The starting design is an 89-residue helical minibinder that lays its third and fourth helices against the strands and neighbouring loops of its target, a T9SS type B sorting domain-containing protein from Chryseobacterium. All structures and binding outcomes here are computed, and none has been measured.

Target sequence: MRTKSGCYIGQKNFSIFNIPNAISPNADGVNDTWKISGLENYPGTEVYLYDRQGAIIYKEIIKKKPFQWDGKYDSQPVATGNYWYTIKVSDGRIYNGWLLIKNR

Starting binder: SKKKIKKVIRKKVKKFIKLFNKYFGGHPELRKLAEKLEKSGSLEGFEELMNAIFQFVISNGASKELKKAFNKLNDIFFELFEELEKLLA

Co-folded model of the target and the binder:
Amino acid sequence: MRTKSGCYIGQKNFSIFNIPNAISPNADGVNDTWKISGLENYPGTEVYLYDRQGAIIYKEIIKKKPFQWDGKYDSQPVATGNYWYTIKVSDGRIYNGWLLIKNR
Amino acid sequence: SKKKIKKVIRKKVKKFIKLFNKYFGGHPELRKLAEKLEKSGSLEGFEELMNAIFQFVISNGASKELKKAFNKLNDIFFELFEELEKLLA
Repeated sequence: MRTKSGCYIGQKNFSIFNIPNAISPNADGVNDTWKISGLENYPGTEVYLYDRQGAIIYKEIIKKKPFQWDGKYDSQPVATGNYWYTIKVSDGRIYNGWLLIKNR
Repeated sequence: SKKKIKKVIRKKVKKFIKLFNKYFGGHPELRKLAEKLEKSGSLEGFEELMNAIFQFVISNGASKELKKAFNKLNDIFFELFEELEKLLA
């Protein structure tokens, strides 16, 4: 690896969203909320969270504030378990993944 | 032990792929990821395939049957993490 065109040094620095796959909402200050930095730079981005049955349990359309979710649905903590997300960035990118939620 | 972990992953991959083929094996892009997972036996490949299946299910207005299949595949996927957690305890 020694030419500009074929070099893997640095791996084409590629800025992507850091999307956590686990939170533990228990008010101890550690991983209490699901935070995704940078979505606020793409207003109109849609964030969906699904339960294991495929039902939407949370939806937010990003405006100006950084995305953060406290793990509650109808003011109640969601059950401990695995959940799935879809993030439709306003520029057309789509991110899918899972989120493990561990309540006390 | 690393041998135990690899064996557990391979077992779950085998069980997963058998069910995957029944409901999702007819979809070329998903099948490609499944073949990649069979060769690698890696957690990364497992997660990649599982995410692709999820995206397929929600994007196509999946039937009740496909949603049930997805849920069974989801159970196998997360059973692996529970088993690995016990091995590392």

From helix 3, the binder's E47 rests on target W98, M50 and F54 on target W84, and F54 and I58 on target Y50, while Q55 hydrogen bonds to target N96. From helix 4, F70 meets target W84, F77 and F78 meet target W98, and N74 hydrogen bonds to target N82 and W84. Binder D75 and E85 form salt bridges with target R52 and K102, respectively. Every swap below is in the binder, made on the best design so far and compared with it.

## Variant 1: F78Y

F78 lies against target N82 and W98, and F78Y adds a hydroxyl to its ring. The variant scores below the starting design. It cannot be placed reliably on the target, so the idea that the longer, polar-tipped ring fits poorly is only a guess.

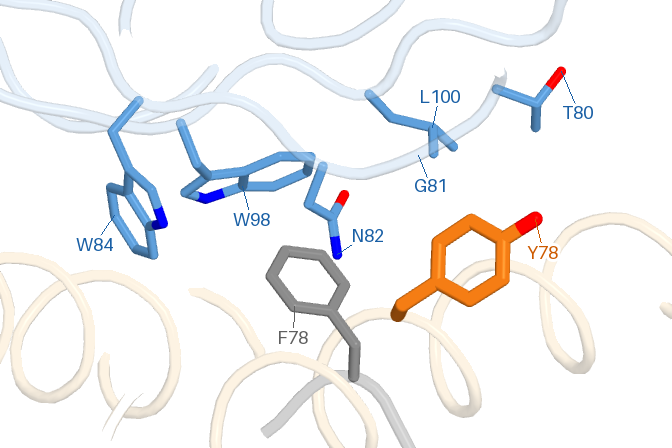
F78Y near target N82, W98 and L100, with the old side chain in gray, the new one in orange and target residues in blue. Here and below, any dashes link polar atoms that lie close in one sampled model; the text counts only contacts that most of the models share.

## Variant 2: F54D/E85L

F54D replaces the ring on target Y50 and W84 with a carboxylate, and E85L removes the charge paired with target K102. The pair comes out far behind in the prediction, with no dependable binding mode. Putting a charge against aromatic rings is probably costly, but the missing salt bridge may contribute too.

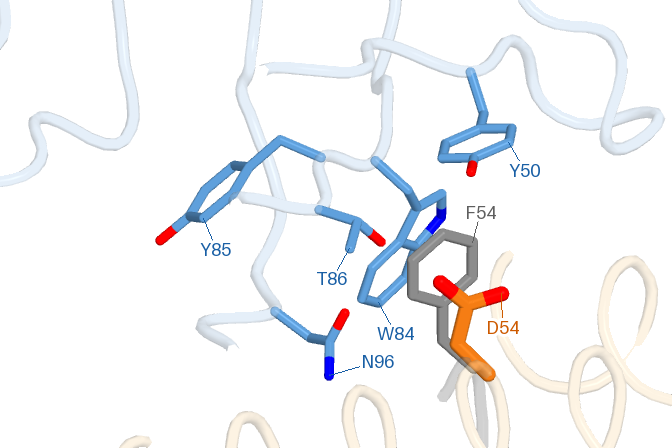
F54D, with the variant laid onto the earlier pose, near target Y50, W84 and Y85.

## Variant 3: I58M

I58 sits on target Y50, and I58M trades its branched side chain for a longer, flexible one. This is expected to hurt. The pose is too uncertain to read contacts from, though compact isoleucine may simply fit better beside that ring.

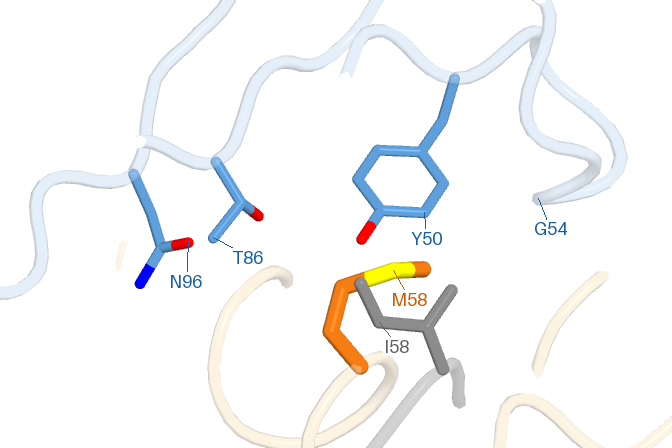
I58M beside target Y50, G54, T86 and N96.

## Variant 4: M50Y/Q55L

M50Y puts a ring where methionine touches target W84, while Q55L removes the amide bonded to target N96. Together they score below the starting design. No trustworthy pose emerges, and either crowding or the loss of a polar partner could be responsible.

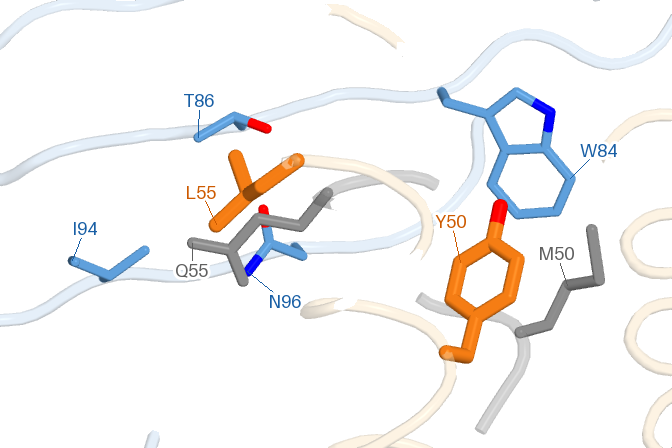
M50Y and Q55L with target W84, T86, I94 and N96.

## Variant 5: Q55M/N71S

Q55M also replaces the amide bonded to target N96, and N71S shortens a residue that only grazes target R52 and Q53. The variant comes out ahead in the prediction and becomes the best design so far.

M55 still lies against target N96, while S71 makes a backbone hydrogen bond with target R52 and contacts Q53. Binder F54 now reaches target Y85, F70 reaches target Q53, and N74 bonds to the backbone of target R52. The smaller serine may let helix 4 settle against this loop, although neither swap is tested alone.

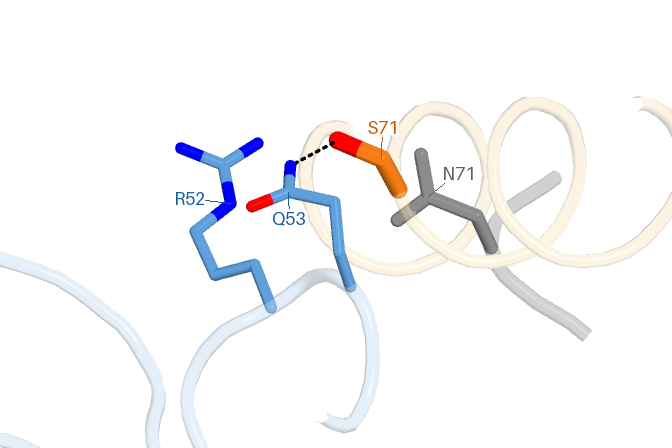
N71S beside target R52 and Q53.

## Variant 6: M55K/F81Y

With Q55M/N71S carried forward, M55K puts a charge on the residue touching target N96, and F81Y adds a hydroxyl to a ring on target W98. The prediction is essentially unchanged, and neither swap is kept. Both contacts persist, presumably because lysine's hydrocarbon stem and tyrosine's ring offer much the same surfaces as before.

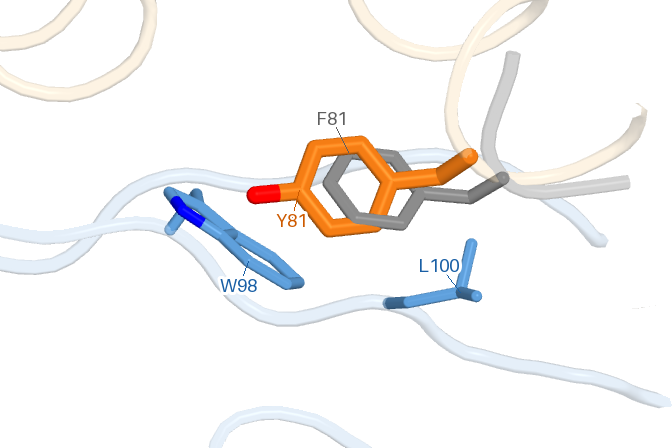
F81Y with target W98 and L100.

## Variant 7: N74F

N74 hydrogen bonds to target N82, W84 and the backbone of R52, and N74F replaces its amide with a phenyl ring. The result scores below the best design so far. The ring touches target R52, N82, Y83 and W84 but cannot make those bonds, and binder F70 loses touch with target R52 and Q53. This spot appears to value a small polar group over extra hydrophobic surface.

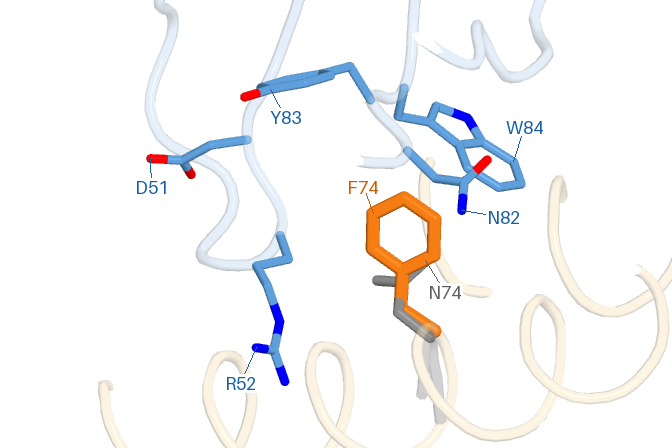
N74F, with the old binder laid onto the new pose, among target R52, N82, Y83 and W84.

## Variant 8: L43F

L43, in helix 3, has no consistent contact with the target, and L43F makes it larger and aromatic. This swap is expected to help greatly, and it is carried forward.

F43 itself only brushes target W98. Elsewhere, binder E47 gains a hydrogen bond to target W98, N51 settles on target W84 and F81 reaches target L100, while N74 gives up its bond to the backbone of target R52. The direct contact looks too slight for so large a gain, so the ring probably acts by adjusting how its neighbours meet the target.

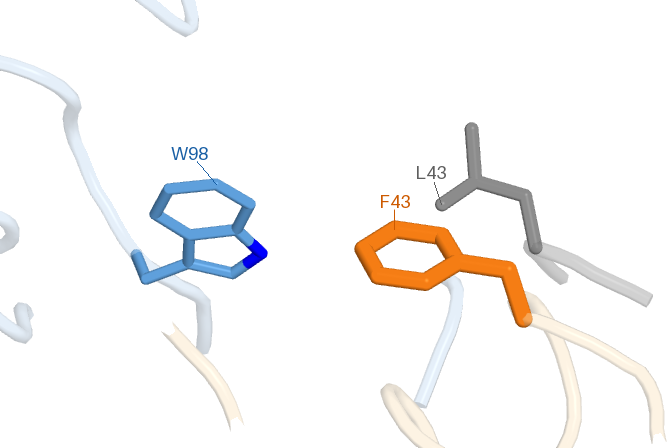
L43F near target W98.

## Variant 9: F81H

F81 now spans target W98 and L100, and F81H gives it a smaller, more polar ring. In the prediction, the variant comes out behind. Histidine keeps target W98 but not L100, and binder F78 and N51 slip off target W98 and W84, respectively. Since tyrosine is tolerated in variant 6, this patch seems to prefer a six-membered aromatic ring.

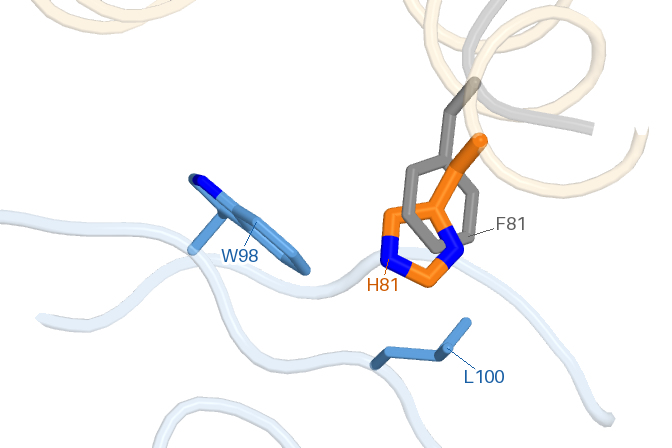
F81H beside target W98 and L100.

## Variant 10: P28K

P28K replaces a helix 2 proline that has no lasting contact with the target. It scores about level with the best design so far and is not kept. Lysine finds no partner on the target either, which likely explains the indifference.

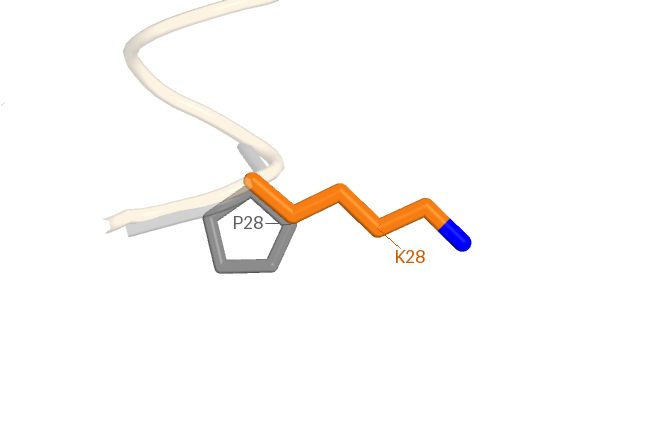
P28K, with no target residue close enough to draw.

## Variant 11: K72R/F81H

K72R changes a helix 4 residue that does not engage the target, and F81H again alters the ring on target W98 and L100. The combination is expected to hurt. R72 stays unengaged, H81 lacks the contact with target L100, and binder F78 and N51 again lose contacts. Histidine is the likely cause, given its similar effect alone.

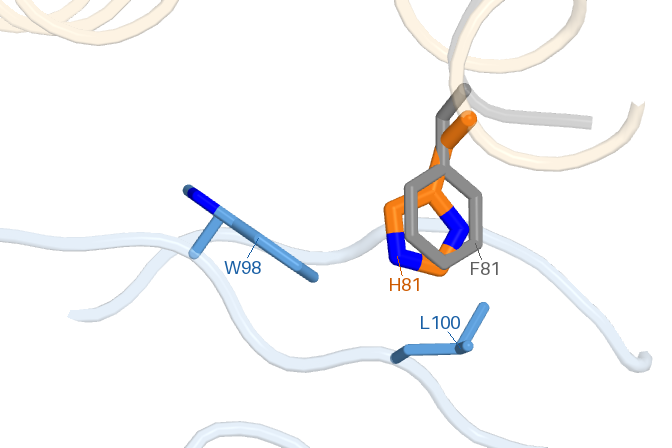
The F81H swap of this pair, with target W98 and L100.

## Variant 12: M50I/F54Y

M50I puts a branched side chain in place of the methionine on target W84, and F54Y adds a hydroxyl to the ring among target Y50, W84 and Y85. The variant scores far below the best design so far.

I50 still touches target W84, and Y54 even adds hydrogen bonds to target T86 and the backbone of Y85. Binder N51, however, loses its contacts with target W84, N96 and G97. Accommodating the hydroxyl or the branch may displace helix 3, costing more than the new bonds return.

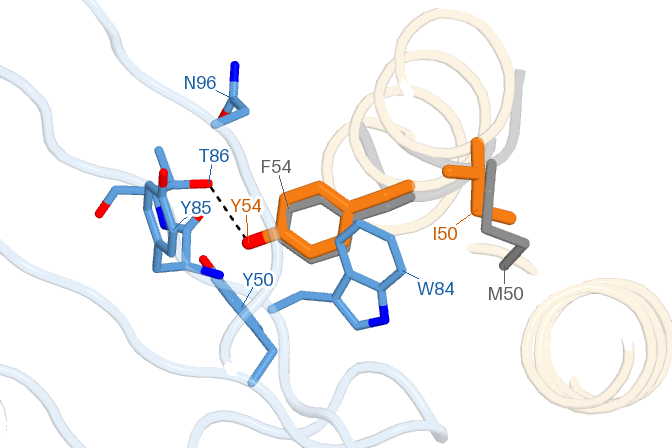
F54Y and M50I among target Y50, W84, Y85, T86 and N96.

## Variant 13: F16L

F16 belongs to helix 1 and makes no sustained target contact, and F16L reduces it to leucine. The variant scores above the best design so far and takes its place.

L16 also stays off the target, but binder F43 now rests properly on target W98, and S71 gains backbone hydrogen bonding with target R52. Other contacts go, including that of binder F78 with target N82. These mixed changes do not clearly explain the gain; repacking within the binder is one possibility.

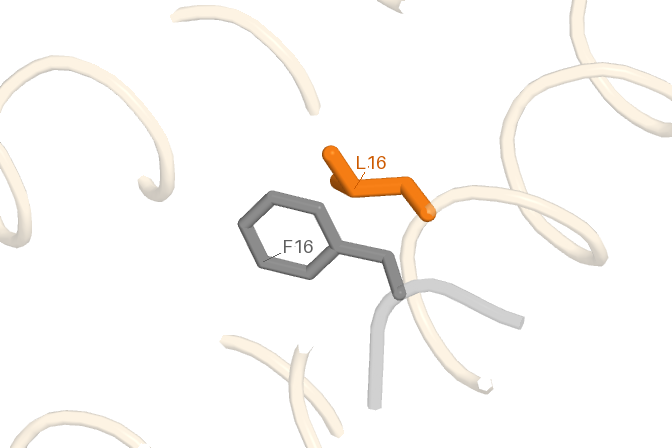
F16L, with no target residue near enough to be shown.

## Variant 14: F54I/F78Y

F54I removes the ring lying among target Y50, W84 and Y85, while F78Y extends the one now on target T80, G81 and L100. The pair is expected to hurt badly. I54 retains only target W84, Y78 loses target T80, and binder F81 leaves target L100. F78Y is already unfavorable alone in the starting design, and underfilling the aromatic site at binder position 54 probably adds to the damage.

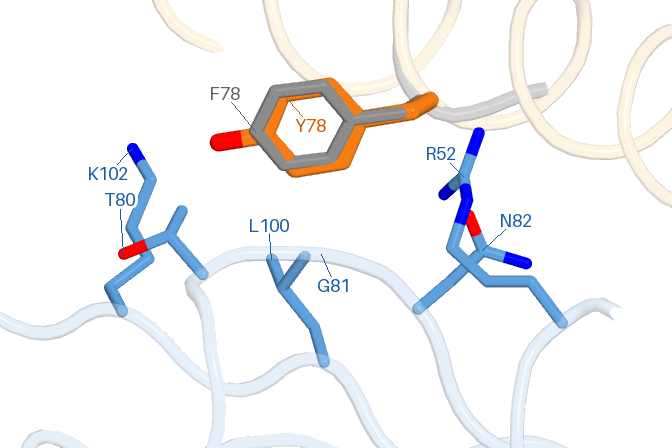
F78Y near target T80, G81, N82 and L100.

## Variant 15: M55I/F78D

M55I changes the residue on target N96, and F78D puts a short acid in place of the ring on target T80, G81 and L100. The variant comes out roughly even in the prediction and is not adopted. I55 keeps its contact, while D78 touches target G81, forms a salt bridge with R52 and bonds to the backbone of N82. These polar interactions plausibly make up for the lost ring.

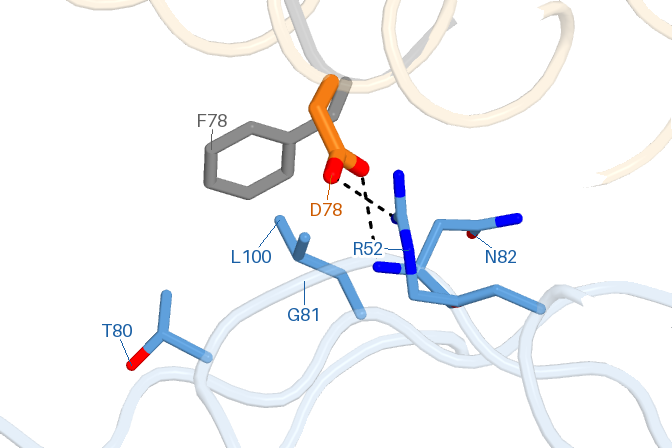
F78D among target R52, T80, G81, N82 and L100.

## Variant 16: I58W

I58 fits against target Y50 and G54, and I58W installs the bulkiest side chain available. It comes out far behind in the prediction. Tryptophan touches the same residues, but binder F70 loses target R52 and Q53, and N51 loses target W84. The indole may wedge the surfaces apart, in keeping with the poorer showing of the longer methionine.

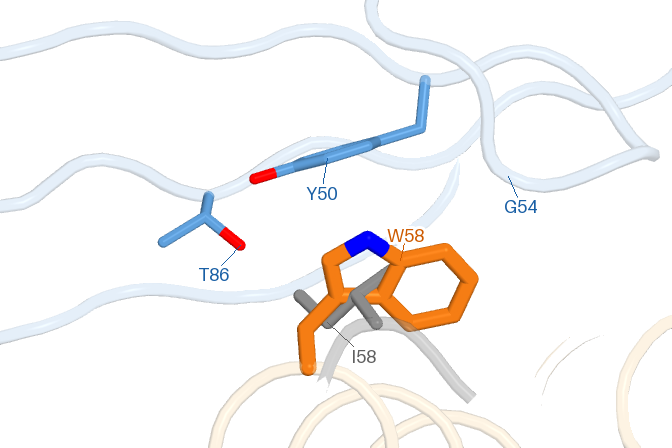
I58W beside target Y50, G54 and T86.

## Variant 17: K67R

K67 just skims target R52 and Q53, and K67R keeps its charge on a broader head group. No real change is predicted, so lysine stays. Arginine leans on target Q53, but binder F43 loosens from target W98 and S71 loses a backbone bond to target R52. The gain and losses may cancel.

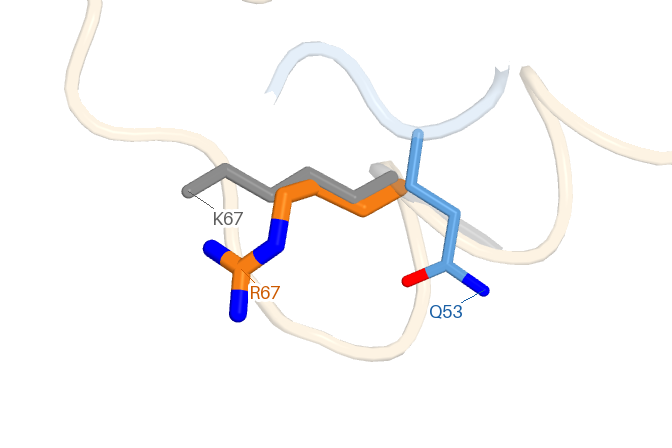
K67R, with the old binder laid onto the new pose, next to target Q53.

## Variant 18: M55S/D75Q

M55S shortens the residue on target N96, and D75Q neutralizes the partner of target R52. This variant scores far below the best design so far. Serine hydrogen bonds to target N96, but Q75 hardly reaches target R52, and binder N51 and F70 both lose contacts. The broken salt bridge is a natural suspect, although reduced packing at binder position 55 could matter as well.

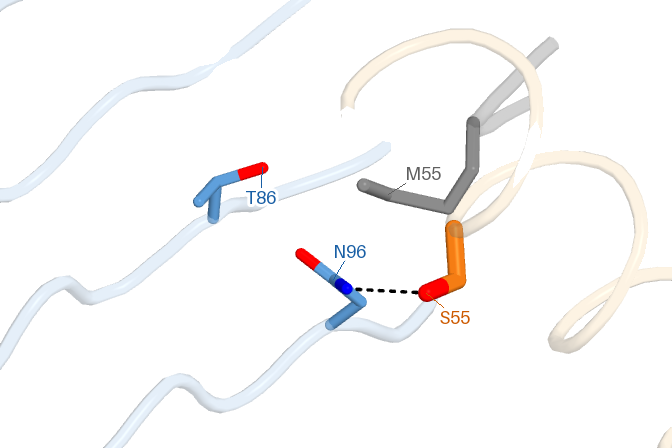
M55S with target T86 and N96.

## Variant 19: F77I

F77 bridges target W84 and W98, and F77I replaces its ring with a shorter, branched group. The swap is expected to hurt. Isoleucine touches target N82 and W84 but not W98, and binder E47 loses its hydrogen bond to that tryptophan. Spanning both indoles seems to take the reach of phenylalanine.

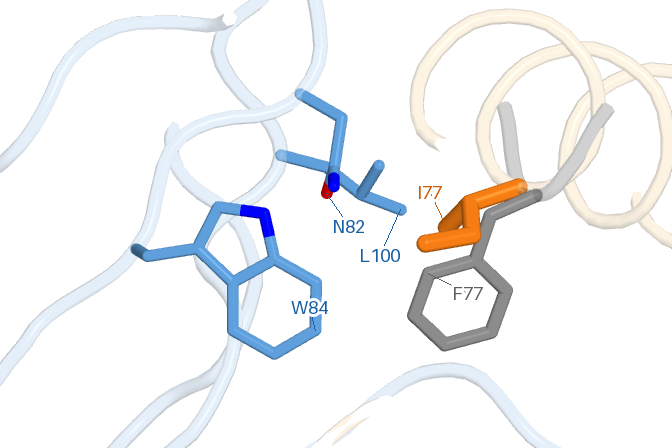
F77I, with the old binder laid onto the new pose, near target N82, W84 and L100.

## The resulting design

The best design overall is variant 13, carrying F16L/L43F/Q55M/N71S. It scores far above the start, and its interface is predicted with confidence.

Final binder: SKKKIKKVIRKKVKKLIKLFNKYFGGHPELRKLAEKLEKSGSFEGFEELMNAIFMFVISNGASKELKKAFSKLNDIFFELFEELEKLLA

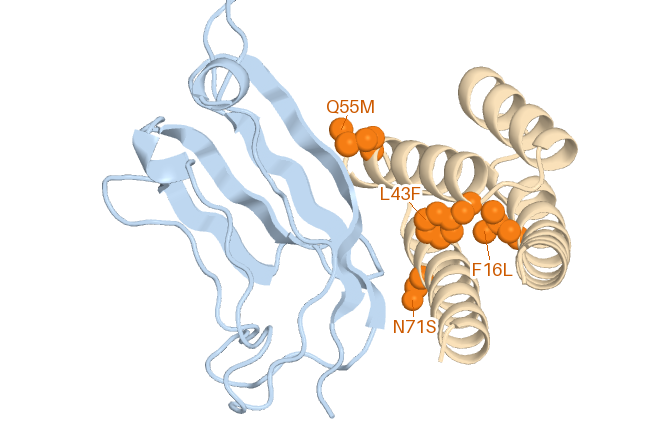
The whole final complex, with the target in pale blue, the binder in pale orange and the side chains of F16L/L43F/Q55M/N71S as orange spheres.

## What this target wants

The predictions favor a binder that covers target Y50, W84, W98 and L100 with closely fitted hydrophobic side chains. That means phenylalanine at binder positions 54 and 77, a six-membered ring at 81 and compact isoleucine at 58, with M50 and F70 also resting on target W84. Phenylalanine at binder position 43, beside target W98, brings the largest predicted gain, and leucine at 16 appears to help indirectly.

Around that patch, the favored design uses small polar residues: binder N74 bonds to target N82 and W84, while S71 and acidic D75 hold target R52. Binder E85 keeps its salt bridge with target K102, though it, S71 and D75 are never tested in isolation. Binder position 55 appears to accept methionine, lysine or isoleucine, and 78 either phenylalanine or an aspartate that reaches target R52.

The predictions argue against longer or bulkier residues at binder position 58, phenylalanine at 74, isoleucine at 77, tyrosine at 78 and histidine at 81. Every variant that replaces F54 or D75 falls far behind, though always alongside another swap. Above all, they favor preserving the fit of both helices, since a new local contact often comes at the expense of existing ones elsewhere.